Reading a nanobody's grip on a bacterial DUF1311 protein, one edit at a time

The target is a DUF1311 domain-containing protein from Alphaproteobacteria, and the binder is a nanobody, a single antibody domain that usually reaches its target through three loops, CDR1 to CDR3. Every structure and every verdict on binding here is computed; nothing has been measured in a laboratory. Residues are counted straight along each chain, not by an antibody numbering scheme.

Target sequence: MIRKILAAALVAAPLSATSVLADADLGKEDSCKYQGQVMSAVQQARLDRVPQAQVEDTIRATSPDWPANFSNAIPQLTAHVYQMKRRDLKQYDLGEVFEAQCLENWEQIQTMKKNLADN

Starting nanobody sequence: QVQLVETGGGLVQPGGSLRLSCTASGFPLSIFINTWYRQAPGKQRELVAVIMPVSGETNYTDSVRGRFTISRDNTKNMVYLQMNSLKPEDTAVYYCNVLTSDSWGQGTQVTVSS

Backbone model:
């Protein structure tokens, strides 16, 4: 009586090393909305004086309802927002700016991303 | 309301270089998509270069790719267009803009002539 031990091959699907902010299956409205929401969260963290090194963990801990790959932009957005003057952060709604220019320029942005990929 | 000022144009020989500057008063350029356009006499204004907010990703129209470089200095609130290997067909008025604005400045004249 010989039992064969089946070694389950752990096929670790490679985690994407880089996040794509605009998913090909995600529509314009939702993609632009989520990009704006991520930026709004970073702006609010800066206004609340969250230490820069803690921003990503702070935002992720809120369990945001955007697709998880959008959170991969938080470090780069944080570095930018934390170098801005507080006067500008109080004067501009960065989430609205990002959503609006994404919506108004969707076709140009998609064409530019395609050209970057081909070149 | 966006207020942008272009500088750095001039007369240059073919093969020469120029660096254009775009400044903004009263708002941070770094949160907008920043662009350079050009308009030659009798032609429509055409997109030349673009730089994305935050990431700084860039793209160019094919006729300038490899010769022109768009860049941004957030500490100075400035956007630049470095133009190398200039050709007579690059002669135009150059404008900077942000994609959320339909207002245009005076532009800066670039003339490439022997």
């Amino acid at each position: 009586m010989i039992r064969k031990i089946l070694a389950a091959a752990l096929v670790a699907a490679p985690l994407s090393a880089t996040s794509v902010l605009a998913d090909a299956d995600l529509g314009k409205e939702d993609s632009c909305k989520y990009q704006g929401q991520v930026m709004s969260a970073v702006q609010q963290a800066r206004l609340d004086r969250v230490p820069q090194a803690q921003v990503e963990d702070t935002i992720r801990a809120t369990s945001p309802d955007w697709p998880a790959n959008f959170s991969n932009a938080i470090p780069q957005l944080t570095a930018h927002v934390y170098q801005m003057k507080r006067r500008d952060l109080k004067q501009y709604d960065l989430g609205e700016v990002f959503e609006a220019q994404c919506l108004e320029n969707w076709e140009q942005i998609q064409t530019m991303k395609k050209n970057l990929a081909d070149n | 309301q966006v207020q942008l000022v272009e500088t750095g144009g001039g007369l240059v020989q073919p093969g020469g270089s120029l660096r254009l500057s775009c400044t903004a008063s009263g708002f941070p350029l770094s949160i907008f998509i920043n662009t350079w356009y050009r308009q030659a006499p009798g032609k429509q204004r055409e997109l030349v270069a673009v730089i994305m907010p935050v990431s700084g990703e860039t793209n160019y129209t094919d006729s300038v790719r490899g010769r022109f470089t768009i860049s941004r200095d957030n500490t100075k609130n400035m956007v630049y267009l470095q133009m190398n290997s200039l050709k007579p067909e690059d002669t135009a008025v150059y404008y900077c803009n942000v994609l959320t604005s339909d207002s245009w400045g005076q532009g800066t004249q670039v003339t490439v002539s022997s």

In the starting model, the nanobody sits mostly on target helices. CDR1 does much of the holding: Phe27 and Pro28 lie against the target's Tyr92, Pro28 also meets Asp88, Ile31 reaches Met84 and Leu94, and Phe32 rests on Val97. The backbones of Gly26, Ile31 and Ile33 hydrogen-bond to the target, the first to Tyr92 and the other two to Gln101. In CDR2, Pro53 meets Phe98, while Val54 nestles among Gln76, Leu77, His80 and Phe98. In CDR3, Leu99 touches Asn105 and Gln108, and Thr100 touches Gln101. Each mutant below is compared with the parent, meaning the best design so far.

Q: Pro28, in CDR1, rests on the target's Asp88 and Tyr92. Can I order P28Y without worrying about losing binding?

A: No, predicted binding drops, and the parent stays. The model gives no trustworthy placement for the mutant, so there are no new contacts to read. Tyrosine is much bulkier than proline, and perhaps this spot has little room for it.

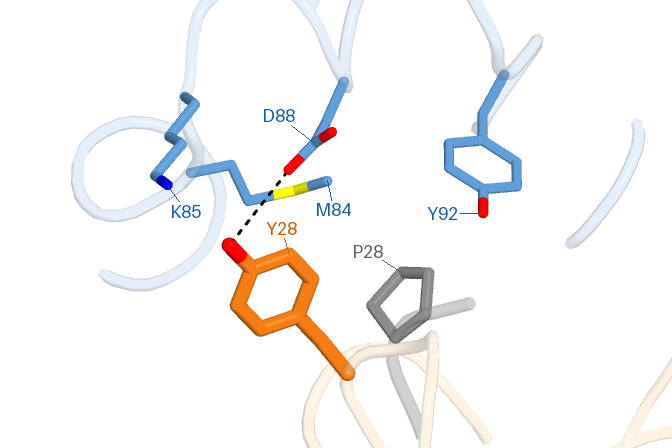
Close-up of P28Y near target residues Asp88 and Tyr92, with the old side chain in gray, the new one in orange and the target's residues in blue. Throughout, dashed lines are the polar contacts of just the one model drawn; the description keeps to bonds found in a majority of the models.

Q: Val54, in CDR2, touches the target's Gln76, Leu77, His80 and Phe98. Which direction does predicted binding move with V54L?

A: Downward, so valine stays in the parent. Again the mutant has no reliable modelled pose. Leucine is just as greasy as valine but longer, so a tight fit may be the issue rather than polarity.

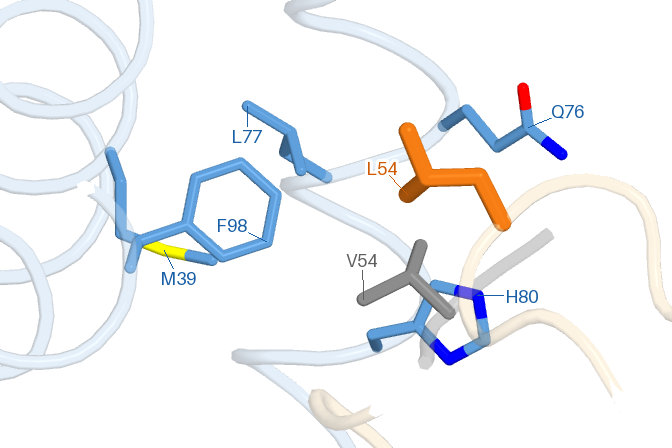
Close-up of V54L with target residues Gln76, Leu77, His80 and Phe98.

Q: Ser30, in CDR1, only grazes the target's His80. Would the S30A variant be a stronger or a weaker candidate for binding the target?

A: Neither; the two are predicted to be about equal, and the parent is kept. Ala30 now rests against His80, and the binder shifts. Pro28 trades Tyr92 for Met84, Ile31 trades Met84 and Leu94 for His80, and Phe32 picks up Leu94. Contacts gained and lost may roughly cancel.

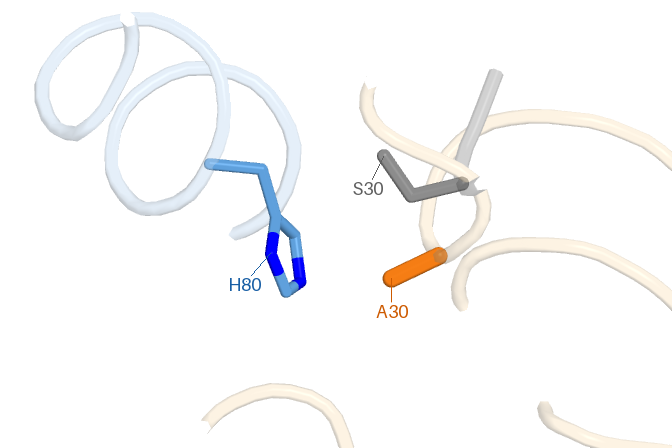
Close-up of S30A beside target residue His80.

Q: Asn59, at the far end of CDR2, makes only slight contact with the target's Met112. Does N59L reduce the binder's predicted affinity for the target?

A: No, it raises it, and by a large margin in the prediction. This mutant becomes the new parent. Leu59 covers Ile109, Met112 and Lys113, the binder shifts, and Leu47 in the framework now meets Gln108. A likely reason is that a greasy side chain suits Ile109 and Met112 better than polar asparagine does.

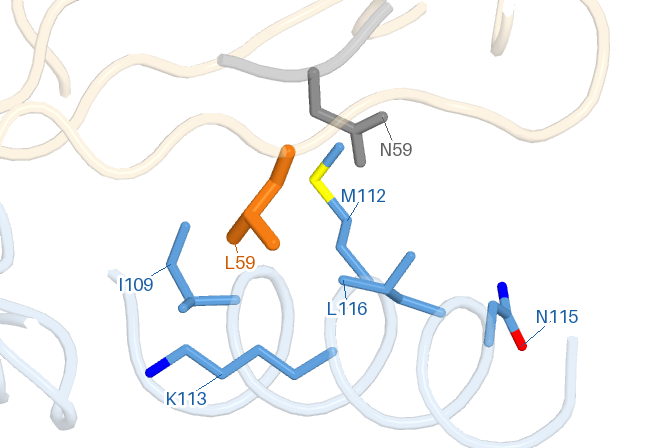
Close-up of N59L with target residues Ile109, Met112 and Lys113.

Q: Leu59 now lies on the target's Ile109, Met112 and Lys113. If you can, please tell me: with the L59F variant, is the binder expected to become less sticky toward the target?

A: Yes, less sticky by prediction, so Leu59 remains in the parent. Phe59 keeps Met112 and Lys113 and adds Leu116, but gives up Ile109; elsewhere, Phe32 gains Gln101. The larger, flat ring is still greasy, so its shape probably suits this patch less well than leucine's.

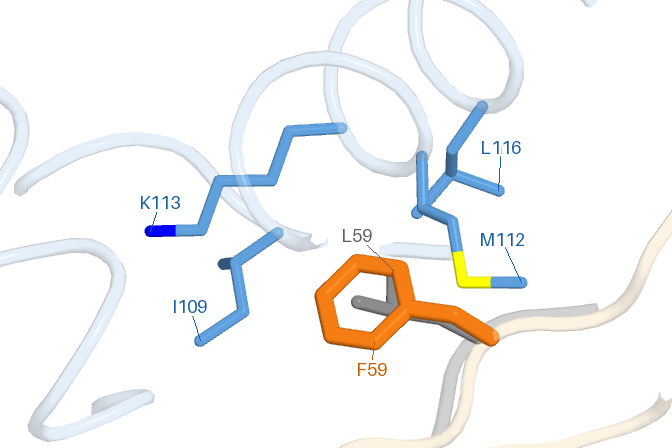
Close-up of L59F with target residues Ile109, Met112, Lys113 and Leu116.

Q: Val54 still touches the target's Gln76, Leu77, His80 and Phe98. Can I order V54Y without worrying about losing binding?

A: No, predicted binding falls a long way, and the parent is unchanged. Tyr54 keeps Leu77, His80 and Phe98 and swaps Gln76 for Met39, while Phe32 gains Gln101. The contact list looks healthy, so it does not account for so large a drop; the strain of fitting a big ring is one possibility.

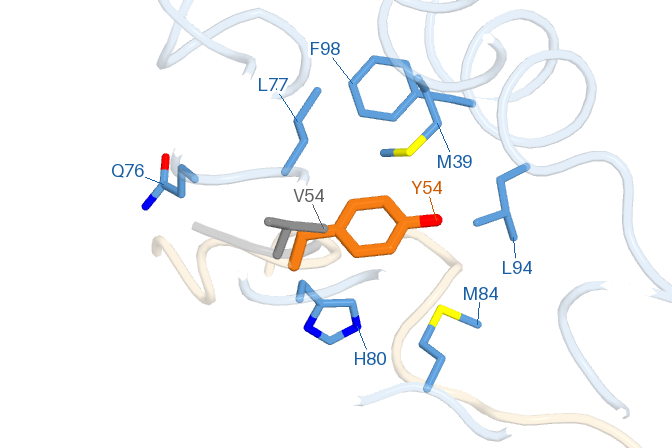
Close-up of V54Y with target residues Met39, Leu77, His80 and Phe98.

Q: Met52, in CDR2, lightly brushes the target's Ile109. Which direction does predicted binding move with M52D?

A: Sharply downward, and Met52 stays. The model cannot place this mutant with any assurance. Aspartate brings a negative charge close to greasy Ile109, which offers it nothing to pair with, and that is a plausible cause.

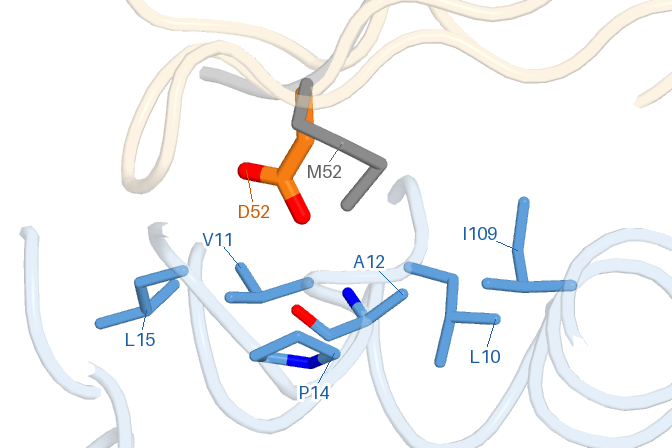
Close-up of M52D, laid onto the earlier design's pose, with target residue Ile109.

Q: Pro53, in CDR2, sits against the target's Phe98. Would the P53M variant be a stronger or a weaker candidate for binding the target?

A: Much weaker, according to the prediction, so the parent keeps its proline. Met53 still rests on Phe98. Nearby, Ser30 keeps a hydrogen bond to His80, but now through its backbone instead of its side chain. These small changes do not explain the size of the loss, though swapping rigid proline for flexible methionine may play a part.

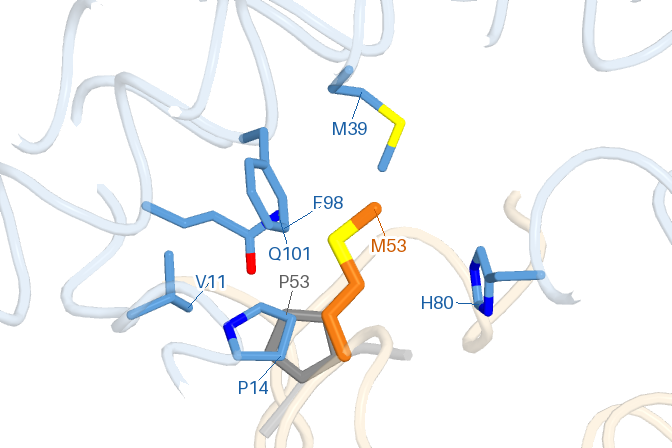
Close-up of P53M with target residues His80 and Phe98.

Q: Val54 comes up again, with its contacts to the target's Gln76, Leu77, His80 and Phe98. Does V54P reduce the binder's predicted affinity for the target?

A: Yes, it reduces it greatly in the prediction, and the edit is not carried forward. The mutant has no dependable pose. Proline restricts the backbone, which may keep this part of CDR2 from taking the shape it has with valine.

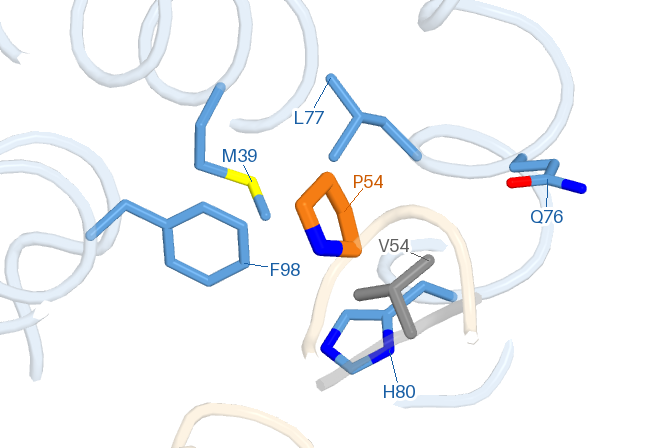
Close-up of V54P with target residues Gln76, Leu77, His80 and Phe98.

Q: Glu57, in CDR2, is just within reach of the target's Lys113. If you can, please tell me: with the E57W variant, is the binder expected to become less sticky toward the target?

A: Yes, far less sticky by prediction, and Glu57 stays. Trp57 makes only a glancing contact with Ile2, the binder shifts, and Leu59 loses its hold on Lys113. The edit also removes a negative charge that could attract the positively charged lysine, a reasonable suspect here.

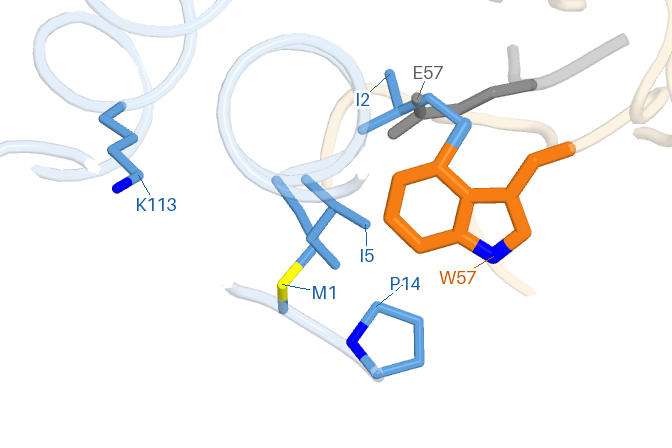
Close-up of E57W with target residues Ile2 and Lys113.

Q: Leu99, in CDR3, has only a faint contact with the target's Asn105 in the current parent. Can I order L99Y without worrying about losing binding?

A: Yes, binding is predicted to improve, and this mutant becomes the new parent. Tyr99 lies against Ala100, Gln101 and Glu104. Its larger side chain, with both a ring and a polar hydroxyl, probably suits this mixed surface better than leucine does.

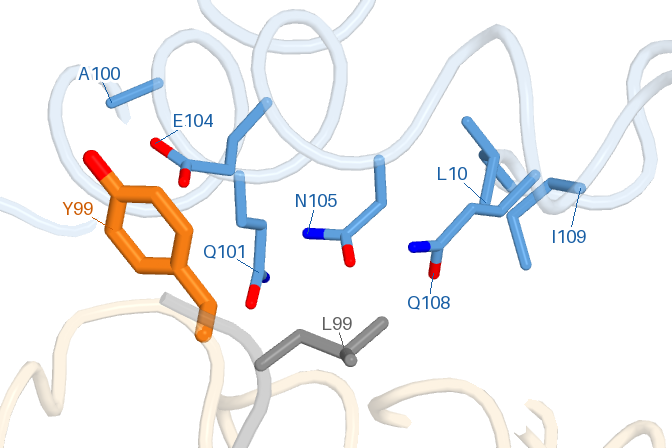
Close-up of L99Y with target residues Ala100, Gln101 and Glu104.

Q: Ser30 hydrogen-bonds to the target's His80 in this parent. Which direction does predicted binding move with S30R?

A: Downward, and steeply, so Ser30 is retained. Arg30 bonds to and rests on Gln83 instead, and the binder shifts. Pro28 exchanges Asp88 for Met84, and Phe32 gains Leu94. Ile31 gains His80 but loses Tyr92 and its backbone hydrogen bond to Gln101. The long, charged side chain probably costs more in the surrounding contacts than its new partner returns.

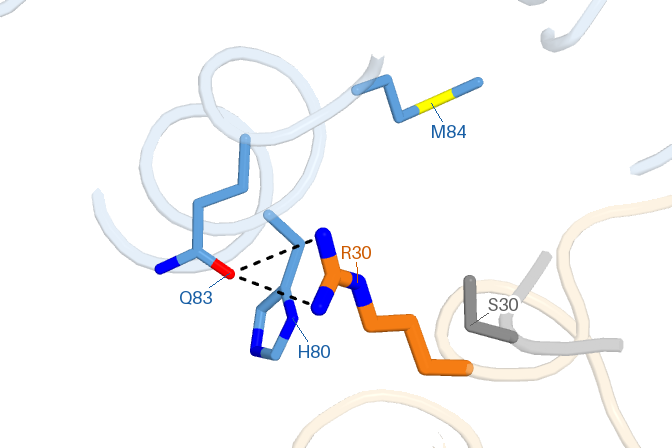
Close-up of S30R with target residues His80 and Gln83.

Q: Leu59 holds the target's Ile109, Met112 and Lys113. Would the L59V variant be a stronger or a weaker candidate for binding the target?

A: Weaker, the prediction says, and the parent keeps leucine. Val59 still meets Met112 and Lys113 but no longer Ile109. Valine is greasy too, only shorter, so reach is the likely shortfall.

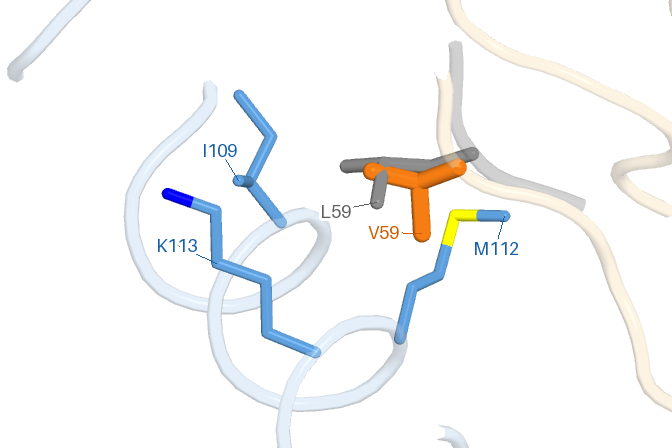
Close-up of L59V with target residues Ile109, Met112 and Lys113.

Q: Gly26, at the start of CDR1, has slight contact with the target's Gln91 and Tyr92. Does G26K reduce the binder's predicted affinity for the target?

A: Yes, it reduces it severely in the prediction, and glycine stays. Yet Lys26 forms a backbone hydrogen bond to Tyr92, and Met52 gains Ile109 as Val50 loses it. Nothing in those contacts explains the drop.

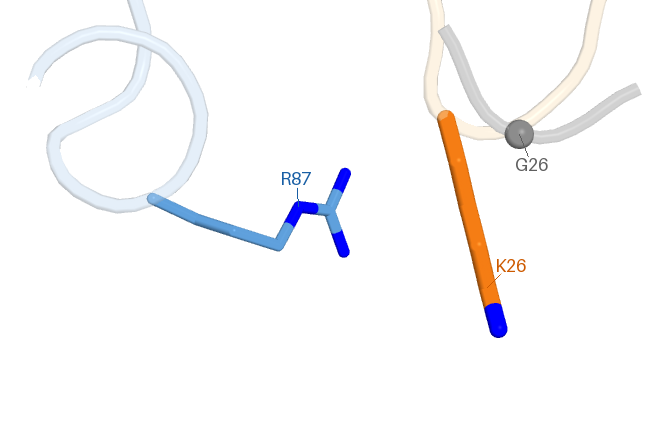
Close-up of G26K, with target residue Arg87 drawn.

Q: Ile33, in CDR1, rests on the target's Gln101 and Asn105, and its backbone hydrogen-bonds to Gln101. If you can, please tell me: with the I33A variant, is the binder expected to become less sticky toward the target?

A: Yes, much less sticky by prediction, so isoleucine remains. Ala33 keeps the backbone bond but loses the side-chain packing on both residues, although Met52 gains Ile109. Alanine is probably too small to fill the space isoleucine occupied.

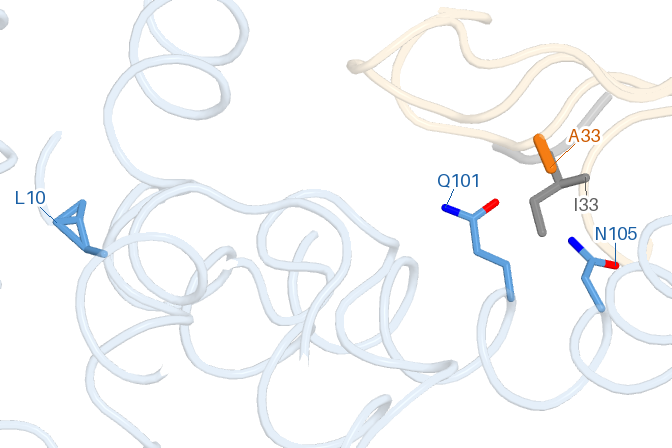
Close-up of I33A with target residues Gln101 and Asn105.

Q: Phe27, in CDR1, lies against the target's Tyr92. Can I order F27G without worrying about losing binding?

A: Yes, binding is predicted to improve, and this mutant becomes the new parent. Gly27 has hardly any contact with Tyr92, so the gain arrives as an aromatic contact disappears. The contacts do not explain it; relief from a bulky ring is only a guess.

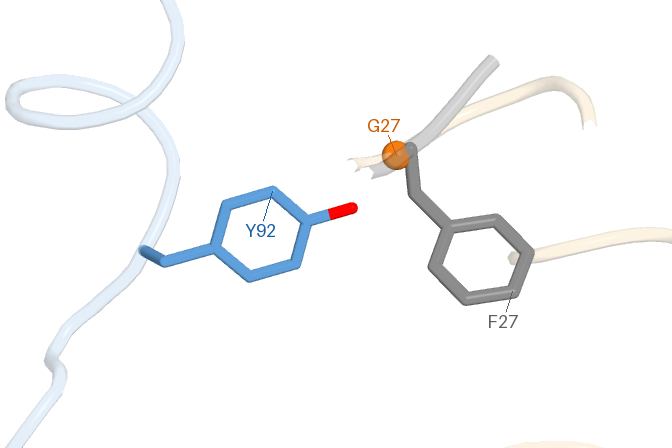
Close-up of F27G beside target residue Tyr92.

Q: In the new parent, Val54 touches the target's Gln76, Leu77 and His80. Which direction does predicted binding move with V54L, now tried in this changed background?

A: Downward once more, and valine stays. This time the mutant can be placed: Leu54 meets Leu77, His80 and Phe98 but loses Gln76. One greasy contact is gained, so the extra length seems not to pay for itself here.

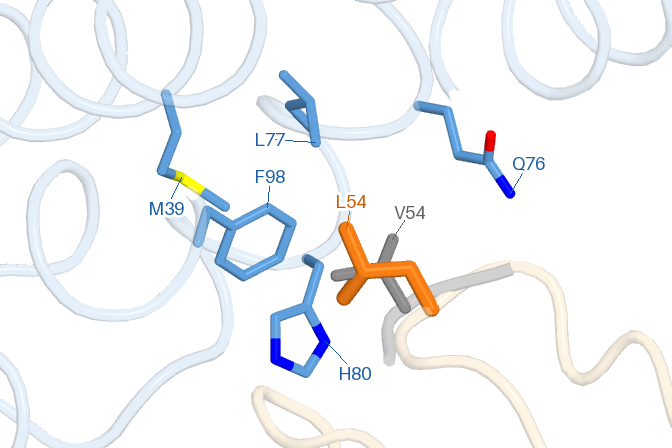
Close-up of V54L in the later parent, with target residues Gln76, Leu77, His80 and Phe98.

Q: Ser30 hydrogen-bonds to the target's His80. Would the S30Q variant be a stronger or a weaker candidate for binding the target?

A: Weaker, by prediction, and the parent keeps serine. Gln30 rests against His80 but no longer hydrogen-bonds to it. Glutamine is polar as well, so its greater length and flexibility may be what spoils the arrangement.

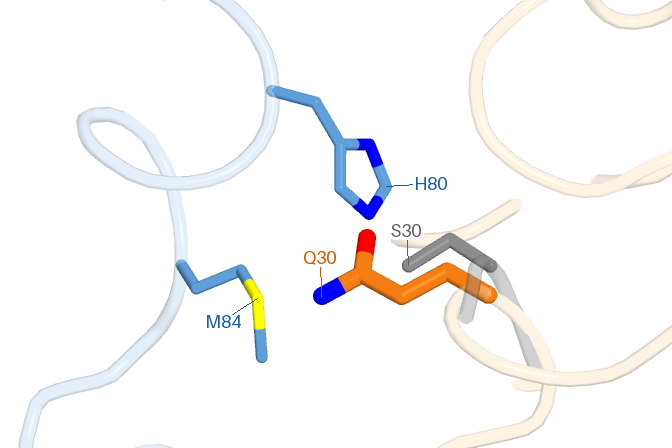
Close-up of S30Q with target residues His80 and Met84.

The overall best is therefore the parent carrying F27G/N59L/L99Y, predicted to bind far better than the starting design. Its modelled interface is confident. Leu59 lies on Met112 and Lys113, Glu57 forms a salt bridge with Lys113, and Tyr99 covers Ala100, Gln101 and Glu104. In the framework, Tyr37 hydrogen-bonds to Gln108, Leu47 meets Gln108 and Met112, and Arg65 meets Leu116.

Final nanobody sequence: QVQLVETGGGLVQPGGSLRLSCTASGGPLSIFINTWYRQAPGKQRELVAVIMPVSGETLYTDSVRGRFTISRDNTKNMVYLQMNSLKPEDTAVYYCNVYTSDSWGQGTQVTVSS

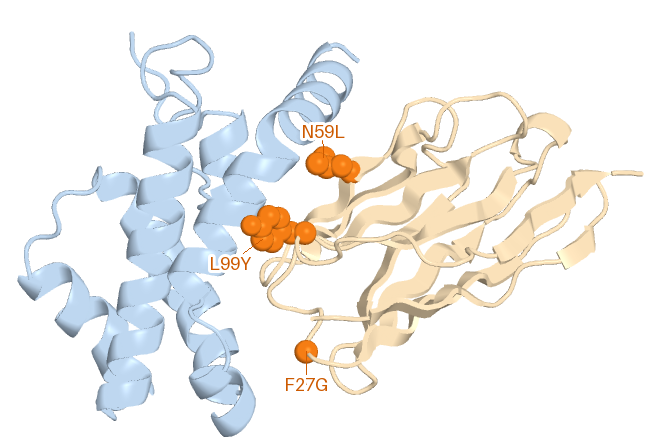
The whole final complex, with the target in pale blue, the binder in pale orange and the side chains that differ from the start as orange spheres.

What does this target want from a binder? The predictions favor a greasy side chain of the right size at position 59, facing Ile109, Met112 and Lys113: leucine beats polar asparagine, shorter valine and bulkier phenylalanine. Position 54, near Gln76, Leu77 and His80, favors compact valine over leucine, tyrosine and proline. Position 33 favors isoleucine over alanine beside Gln101 and Asn105, and position 99 favors tyrosine over leucine near Ala100, Gln101 and Glu104.

Close to His80, position 30 favors something small. Serine outdoes arginine and glutamine, while alanine came out about level, though only in the starting background. Proline is favored over tyrosine at 28 and over methionine at 53, and glycine over lysine at 26 and over phenylalanine at 27, though the contacts leave the glycine results unexplained. The predictions also favor keeping Glu57 near Lys113 rather than tryptophan, and avoiding a negative charge at position 52, by Ile109. Only one or two replacements were tried at many of these positions, so those preferences are tentative. The broader lesson is that more contact is not always better: in these models, fit and suitable chemistry often matter more than bulk.